User: A tyrosine flanked by phenylalanines marks this site on thioredoxin from Clostridia. How does the starting nanobody meet it?

Target sequence: MKVINEAEFANEVKDGLVLVDFYADWCGPCKMLSPLLEEINSEDENIKIVKVNVDNSQFLANYFDIKSIPTLVLLKDGQFIHRLTGFRPKSVIKKLISQGK

Starting nanobody: QWQLVESGGGLVQAGGSLRLSCTASGFTFSDYDFGWYRQTAGNEREWVAFIRRSGSTKYADSVKGRFTISRDNAKNTVYLQMNSLKPEDTAVYYCATSPRKYTFAFDYWGQGTPVTVSS

The two are predicted to dock like this:
């Protein structure tokens, strides 16, 4: 899963169904979430999963009003669909993704 | 043609204040969000603050409590009030906007106004 910065963000999320994982390196629950996202990425060819380190992009964290991590944001064709905060099981994340299908 | 023109930069002593202005033309100002960025030589531009068309504001941690972004839709102008200035605030300051409503990048820039904060 690609870690992207502010300069890359718009191009990476403009088309299709994109799940954005807002995280930080110091965040234990974020580390627990990452393997679940890898599994989903390998199983679902229609979802694009990208990561944003909130310590490296204050702009993106503020633009999406990220108040806690991890936060998952679902975008479709660059439009906000839904978000999910905190660590969640794989089935809950898959339900979030289904809201953009 | 869209234009963003920054002004108000200059030399100021540490602890001082400065007010930057960004006057916009060629588009409907009230429909757009605006941001301020700054850049030192040899470095990438650093986000400072933005203001949404709604008036909602956000700030980088390095300027919270010292800088205030505001807008005057009647004058097509965005302001950055900079108080308690520090030498590390020395940079060229740029006003920016996005031509697209739902873009997540301010990719249309003015020419910049230089600010120097002396110790």
């Amino acid at each position: 899963m690609k870690v992207i910065n502010e300069a890359e963000f718009a191009n990476e999320v403009k088309d299709g169904l994109v799940l954005v994982d807002f995280y930080a390196d110091w965040c234990g629950p974020c580390k627990m979430l990452s393997p679940l996202l890898e599994e989903i990425n390998s199983e679902d060819e229609n979802i694009k999963i990208v990561k944003v380190n909130v310590d490296n992009s204050q702009f993106l964290a503020n633009y999406f009003d990220i108040k806690s991590i991890p936060t998952l944001v679902l975008l479709k064709d660059g439009q906000f669909i839904h978000r999910l905060t905190g660590f969640r099981p794989k089935s809950v994340i898959k339900k979030l993704i289904s809201q953009g299908k | 043609q869209w234009q963003l023109v920054e002004s108000g930069g200059g030399l100021v002593q540490a602890g001082g204040s400065l007010r930057l202005s960004c006057t916009a033309s060629g588009f409907t100002f009230s429909d757009y969000d605006f941001g301020w960025y700054r850049q030192t030589a040899g470095n990438e531009r650093e986000w400072v603050a933005f203001i949404r068309r709604s008036g909602s504001t956000k700030y980088a941690d390095s300027v919270k409590g010292r800088f205030t972004i505001s807008r005057d839709n009647a004058k097509n102008t965005v302001y950055l009030q900079m108080n308690s200035l520090k030498p590390e605030d020395t940079a060229v300051y740029y006003c920016a906007t996005s031509p697209r409503k739902y873009t997540f990048a301010f990719d249309y820039w003015g020419q910049g106004t230089p600010v120097t904060v002396s110790s």

Advisor: Every structure and binding outcome here is a computed prediction, with no assay behind it. That tyrosine is target Y63, on a helix that also carries Q58, F59, N62 and F64. Binder W47 and F50 lie along this helix, while F104, in the CDR3 loop, reaches between it and target F9 and V13. Numbering is sequential along each chain, not by an antibody scheme.

User: What does K58T do to the binder?

Advisor: Predicted binding is much weaker. In CDR2, binder K58 rests against target N62 and forms a salt bridge with D65. Threonine lacks both the reach and the charge, which may be why this design cannot be placed reliably. The starting nanobody remains the current lead.

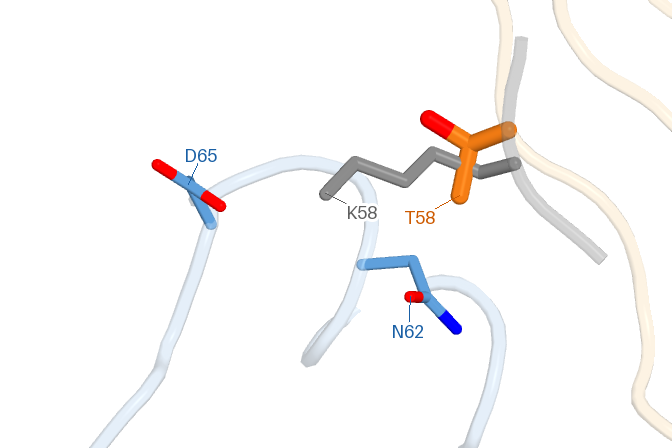
Binder K58T beside target N62 and D65, with the old side chain gray, the new one orange and target residues blue. The close-ups each come from a single predicted structure, whose polar contacts are dashed; some don't hold up in repeat predictions, and the text doesn't count them.

User: And K58Q+F104H?

Advisor: Predicted affinity falls. Glutamine keeps the contact with target N62 but loses the salt bridge. Histidine gains a hydrogen bond to the backbone of target G78 while giving up hydrophobic V13 and L75. Either mutation could be responsible.

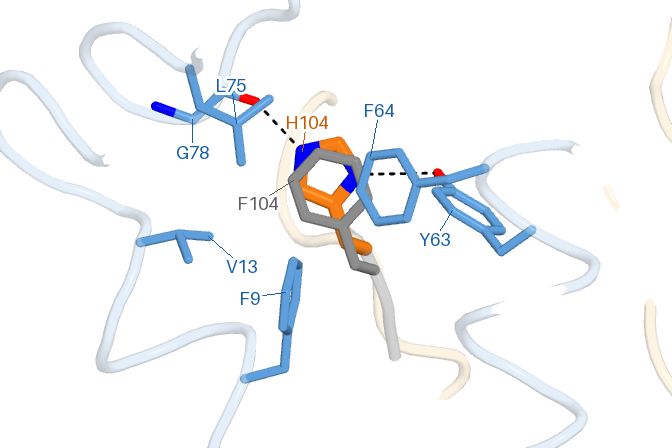
Binder F104H among target F9, V13, Y63, F64, L75 and G78.

User: How does R52M+K58S fare?

Advisor: The pair is expected to hurt. In CDR2, binder R52 loses its hydrogen bond to the target Y63 backbone, and the salt bridge goes too. The nanobody shifts, putting methionine against target F59 and N62 and serine against F59. The original polar contacts may help set its orientation.

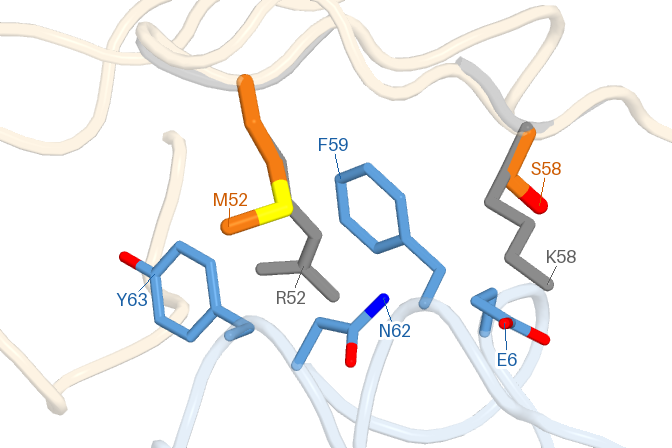
Binder R52M+K58S near target E6, F59, N62 and Y63, with the old binder laid onto the new pose.

User: What about F50Y?

Advisor: Predicted affinity falls sharply. Binder F50, in CDR2, sits against target F59, N62 and Y63, whereas the tyrosine design finds no dependable arrangement. Only a hydroxyl is added, which suggests there is no room or bonding partner for it.

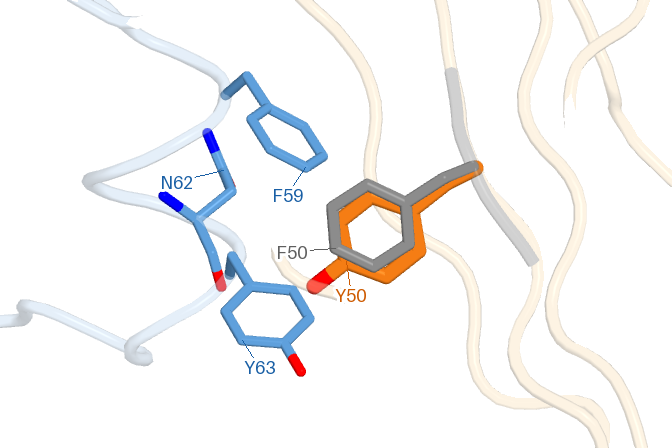
Binder F50Y beside target F59, N62 and Y63.

User: What happens with T103P+F104Y?

Advisor: Predicted binding is stronger, and this becomes the current lead. Proline trades a backbone hydrogen bond to target Y63 for packing against it, and may stiffen CDR3. Tyrosine keeps most of the phenylalanine's hydrophobic neighbours, leaves target L75, adds A10 and F59, and hydrogen-bonds to the G78 backbone. Nearby, the binder K101 backbone bonds to target Q79, and binder Y102 meets target K14 and G78. Neither mutation can take the credit alone.

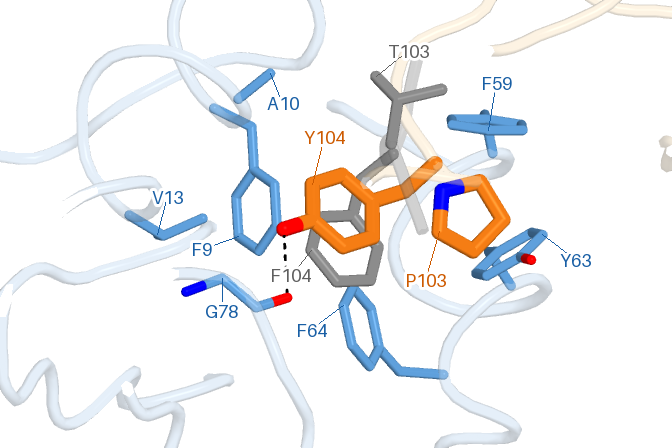
Binder T103P+F104Y among target F9, A10, V13, F59, Y63, F64 and G78.

User: How about Y59I+F106L?

Advisor: Predicted binding is weaker than the current lead's. Binder Y59, in CDR2, only grazes target N62, and isoleucine makes no lasting contact. In CDR3, leucine still meets target F59, but binder K101, P103 and Y104 lose target Q79, Y63 and A10 respectively. Perhaps the larger ring helps seat the loop.

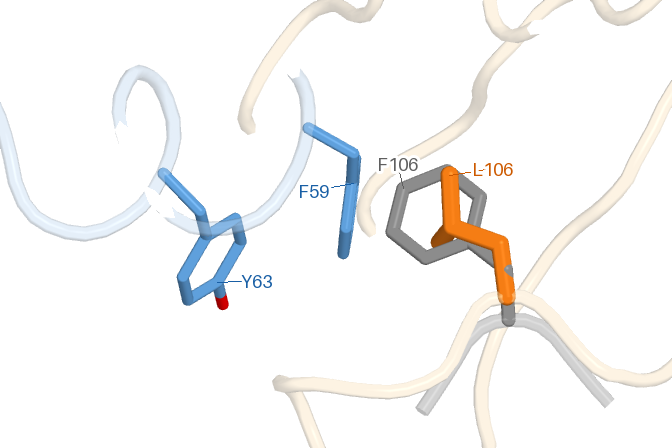
Binder F106L beside target F59 and Y63.

User: And Y104N+F106Q?

Advisor: These are expected to hurt badly, and no reliable complex emerges. Binder Y104 fills the hydrophobic pocket around target F9, V13, Y63 and F64, while binder F106 covers target F59. Polar amides are probably poor substitutes for both rings at once.

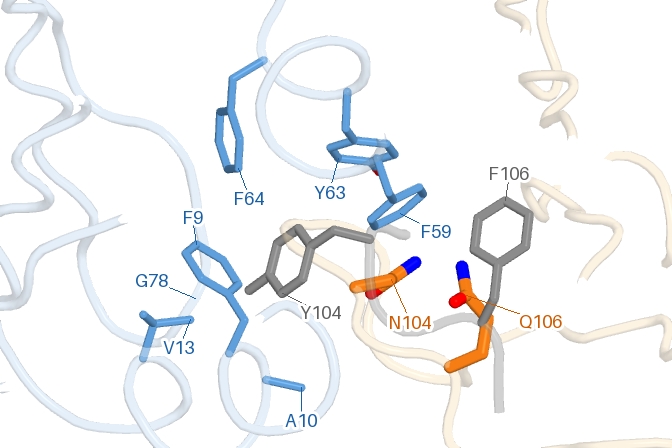
Binder Y104N+F106Q with target F9, V13, F59, Y63 and F64.

User: What does R52L+Y104F do?

Advisor: Predicted affinity falls. Leucine merely brushes target Y63, losing arginine's bond to its backbone. Phenylalanine stays in the pocket but has no hydroxyl to offer target G78. The costs of these losses cannot be separated here.

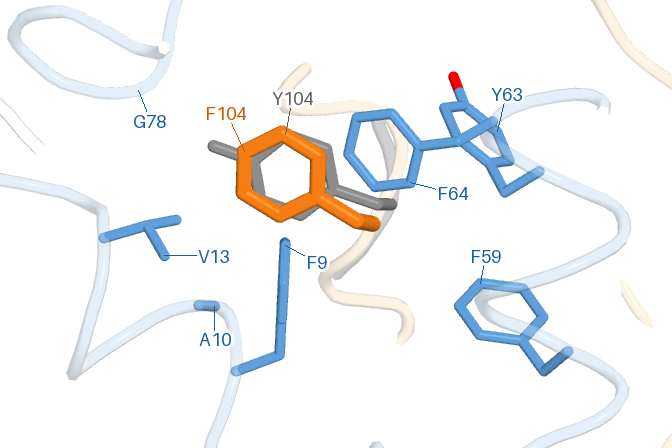
Binder Y104F among target F9, A10, V13, Y63, F64 and G78.

User: What about P99N+A105L?

Advisor: Predicted affinity rises, making this the current lead. Both mutations are in CDR3, where position 99 has no persistent target contact before or after. Leucine settles against target A10, which alanine hardly reaches, and binder R52 gains packing against target Y63. Fuller hydrophobic contact is a plausible reason, though asparagine could also affect the loop's shape.

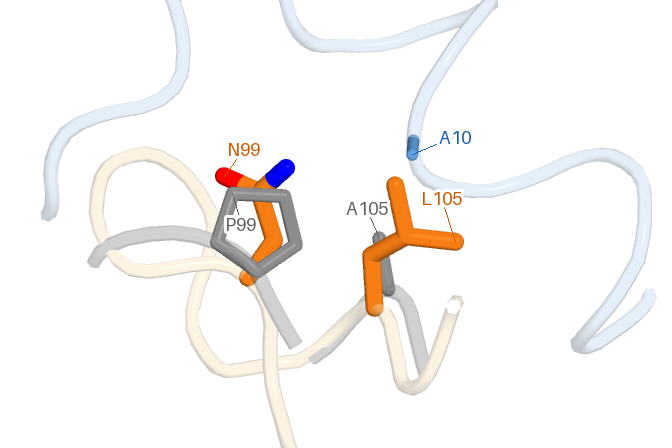
Binder P99N+A105L with target A10.

User: How does Y104N+L105I compare?

Advisor: Predicted binding is weaker. Asparagine hydrogen-bonds to target Y63 but gives up the rest of the pocket. Isoleucine meets target F9 and F59 instead of A10, and binder P103 picks up target A10 and V13. These new contacts may partly offset the missing ring.

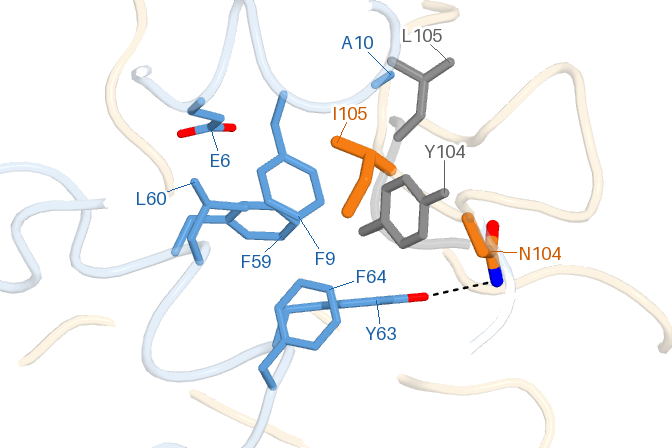
Binder Y104N+L105I among target F9, A10, F59, Y63 and F64.

User: And F50V+P103L?

Advisor: Predicted affinity falls steeply, with no trustworthy placement. Valine may be too small to cover target F59, N62 and Y63 as phenylalanine does, while leucine removes proline's backbone constraint beside Y63.

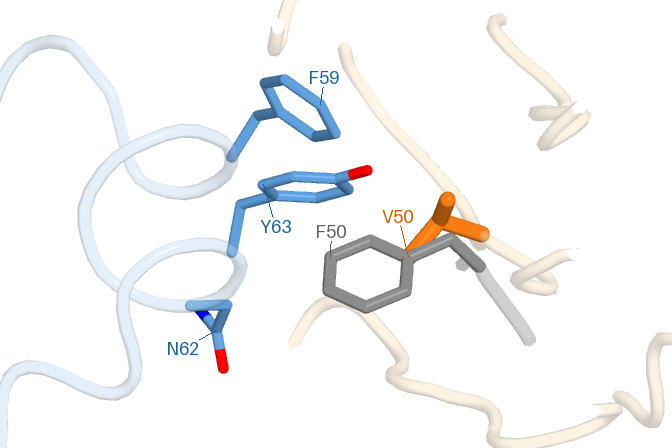
Binder F50V beside target F59, N62 and Y63.

User: What does K101R change?

Advisor: Predicted binding is about the same, so the current lead keeps lysine. This CDR3 position bonds to target Q79 through its backbone with either residue, which probably explains the tolerance.

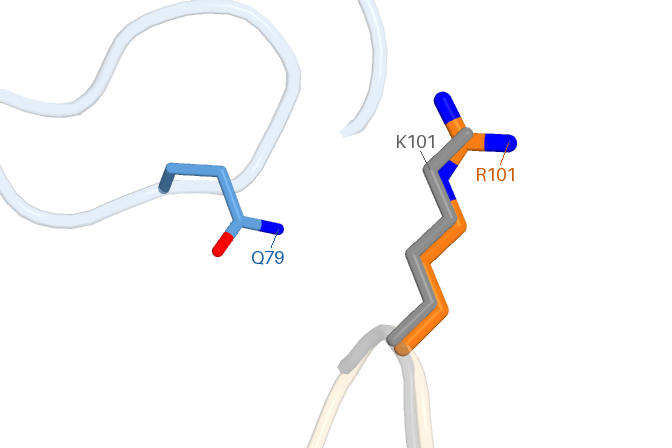
Binder K101R beside target Q79.

User: How about S98A?

Advisor: It is expected to help, and it joins the current lead. Neither serine nor alanine at this CDR3 position stays in contact with the target. Binder framework residue Y37 gains packing against target E6, but the contacts do not clearly explain the improvement.

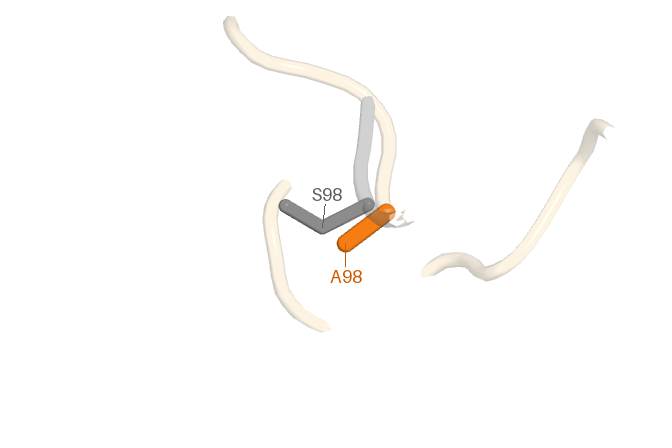
Binder S98A, with no target residue close enough to be drawn.

User: What happens with F50L+P103D?

Advisor: Predicted affinity falls. Leucine only skims target F59 and loses N62 and Y63. Aspartate keeps proline's contact with target Y63 and adds a hydrogen bond, while binder Y104 loses target F64. The new bond apparently cannot repay the lost packing.

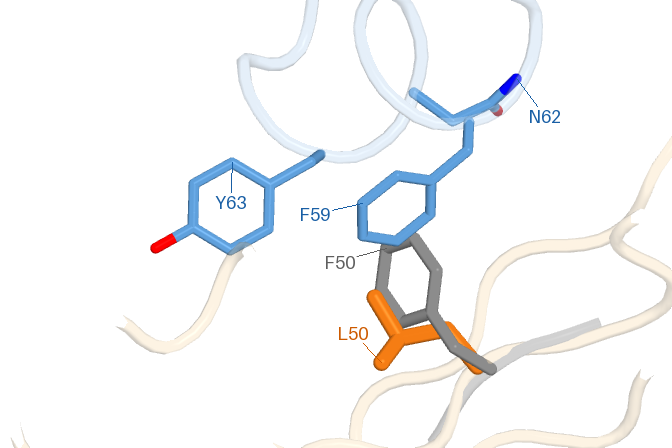
Binder F50L beside target F59, N62 and Y63.

User: And R52F+Y104D?

Advisor: Predicted binding is far weaker, and the nanobody's position is uncertain. Phenylalanine cannot copy arginine's side-chain hydrogen bonding near target Y63. Aspartate would put a charge in the hydrophobic pocket, which is usually costly.

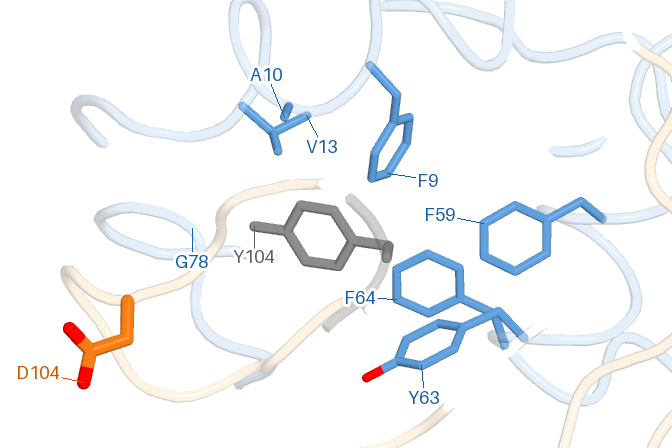
Binder Y104D laid onto the earlier design's pose, among target F9, V13, Y63, F64 and G78.

User: What about R52Y+Y104M?

Advisor: This pair is expected to hurt greatly, leaving no well-defined complex. Methionine is hydrophobic but lacks the flat ring and the hydroxyl that suit the pocket and target G78. Tyrosine may also fail to reproduce arginine's bond to target Y63.

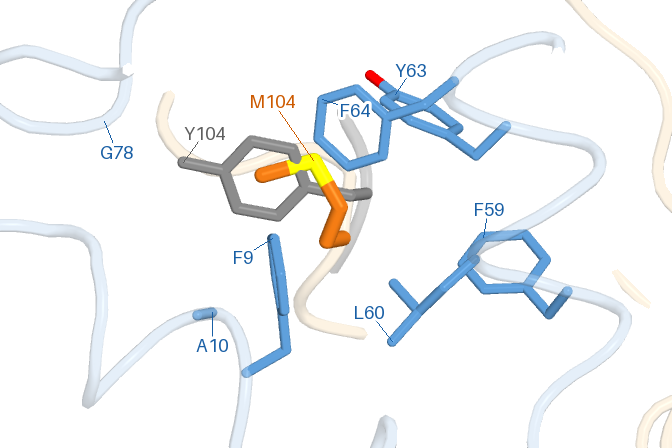
Binder Y104M among target F9, A10, F59, Y63, F64 and G78.

User: How does K58Y+L105V fare?

Advisor: Predicted affinity falls a long way. Tyrosine still touches target N62 and valine still touches A10, but the D65 salt bridge disappears. Binder F50 also loses target N62, and binder Y102 loses target K14. The missing charge is a likely contributor.

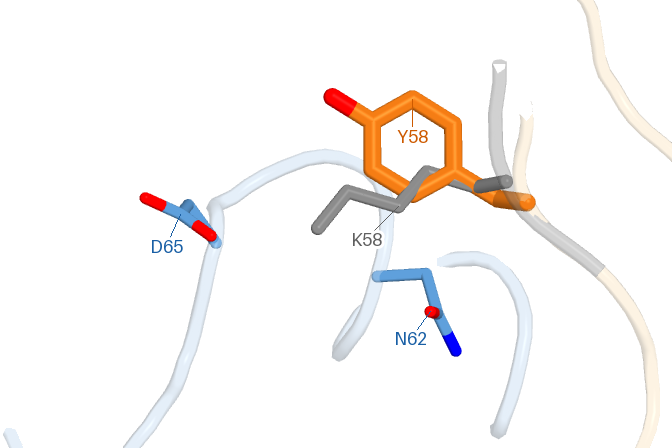
Binder K58Y beside target N62 and D65.

User: What does Y104S do?

Advisor: Predicted binding is much weaker. Serine retains only target F9 and Y63 from tyrosine's contacts, the nanobody shifts, and binder K101 loses its bond to target Q79. As a lone mutation, it supports the idea that the tyrosine anchors CDR3.

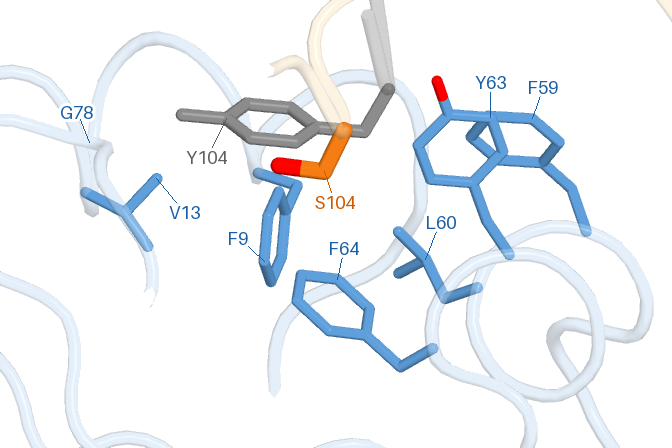
Binder Y104S among target F9, V13, F59, Y63, F64 and G78.

User: And K58Y+Y102S?

Advisor: Together they are expected to hurt severely. The salt bridge to target D65 goes again, as does binder F50's contact with target N62. In CDR3, serine loses the contacts that tyrosine makes with target K14 and G78, so both edges of the interface probably suffer.

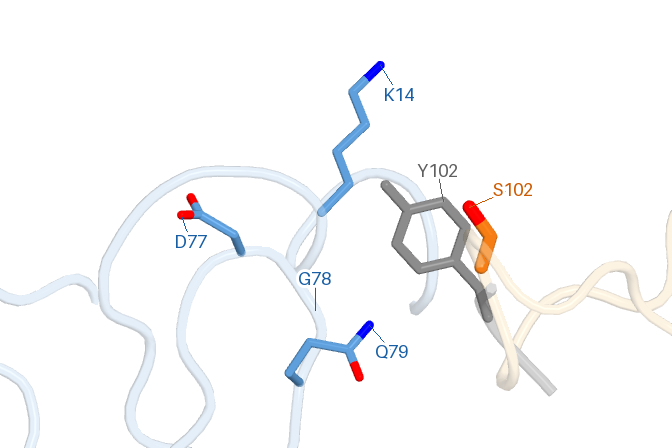
Binder Y102S near target K14, D77, G78 and Q79.

User: Which design is best overall?

Advisor: The one carrying S98A+P99N+T103P+F104Y+A105L, all in CDR3. Its predicted binding is much stronger than the starting nanobody's, and its interface is modelled with confidence.

Final sequence: QWQLVESGGGLVQAGGSLRLSCTASGFTFSDYDFGWYRQTAGNEREWVAFIRRSGSTKYADSVKGRFTISRDNAKNTVYLQMNSLKPEDTAVYYCATANRKYPYLFDYWGQGTPVTVSS

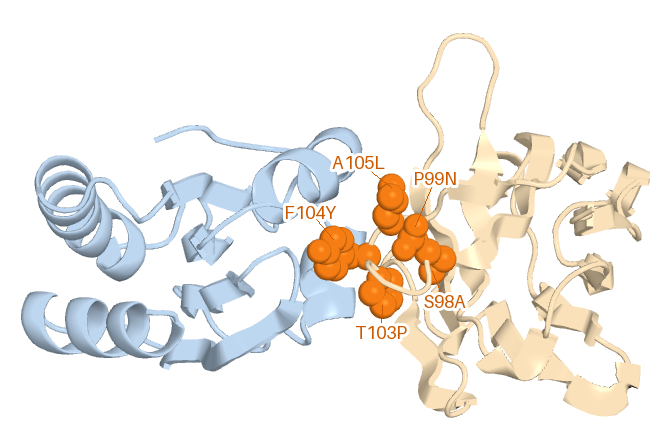
The whole final complex, with the target pale blue, the binder pale orange and side chains that differ from the start as orange spheres.

User: What does this target want from a binder?

Advisor: The predictions favor an aromatic ring at binder position 104, in the pocket formed by target F9, V13, Y63 and F64, with tyrosine adding a bond to the G78 backbone. They also favor phenylalanine at binder 50 against the target helix, and a long, positive side chain at binder 58 facing target D65. Single mutations support the importance of all three positions.

Evidence from paired mutations is less direct, but points to binder R52 and P103 at target Y63, binder L105 at target A10, and rings at binder 102 and 106. Alanine is preferred to serine at binder 98, while 101 accepts lysine or arginine.

For predicted affinity, avoid small polar or acidic residues at binder 104, a hydroxyl or a smaller side chain at 50, and loss of the charge at 58.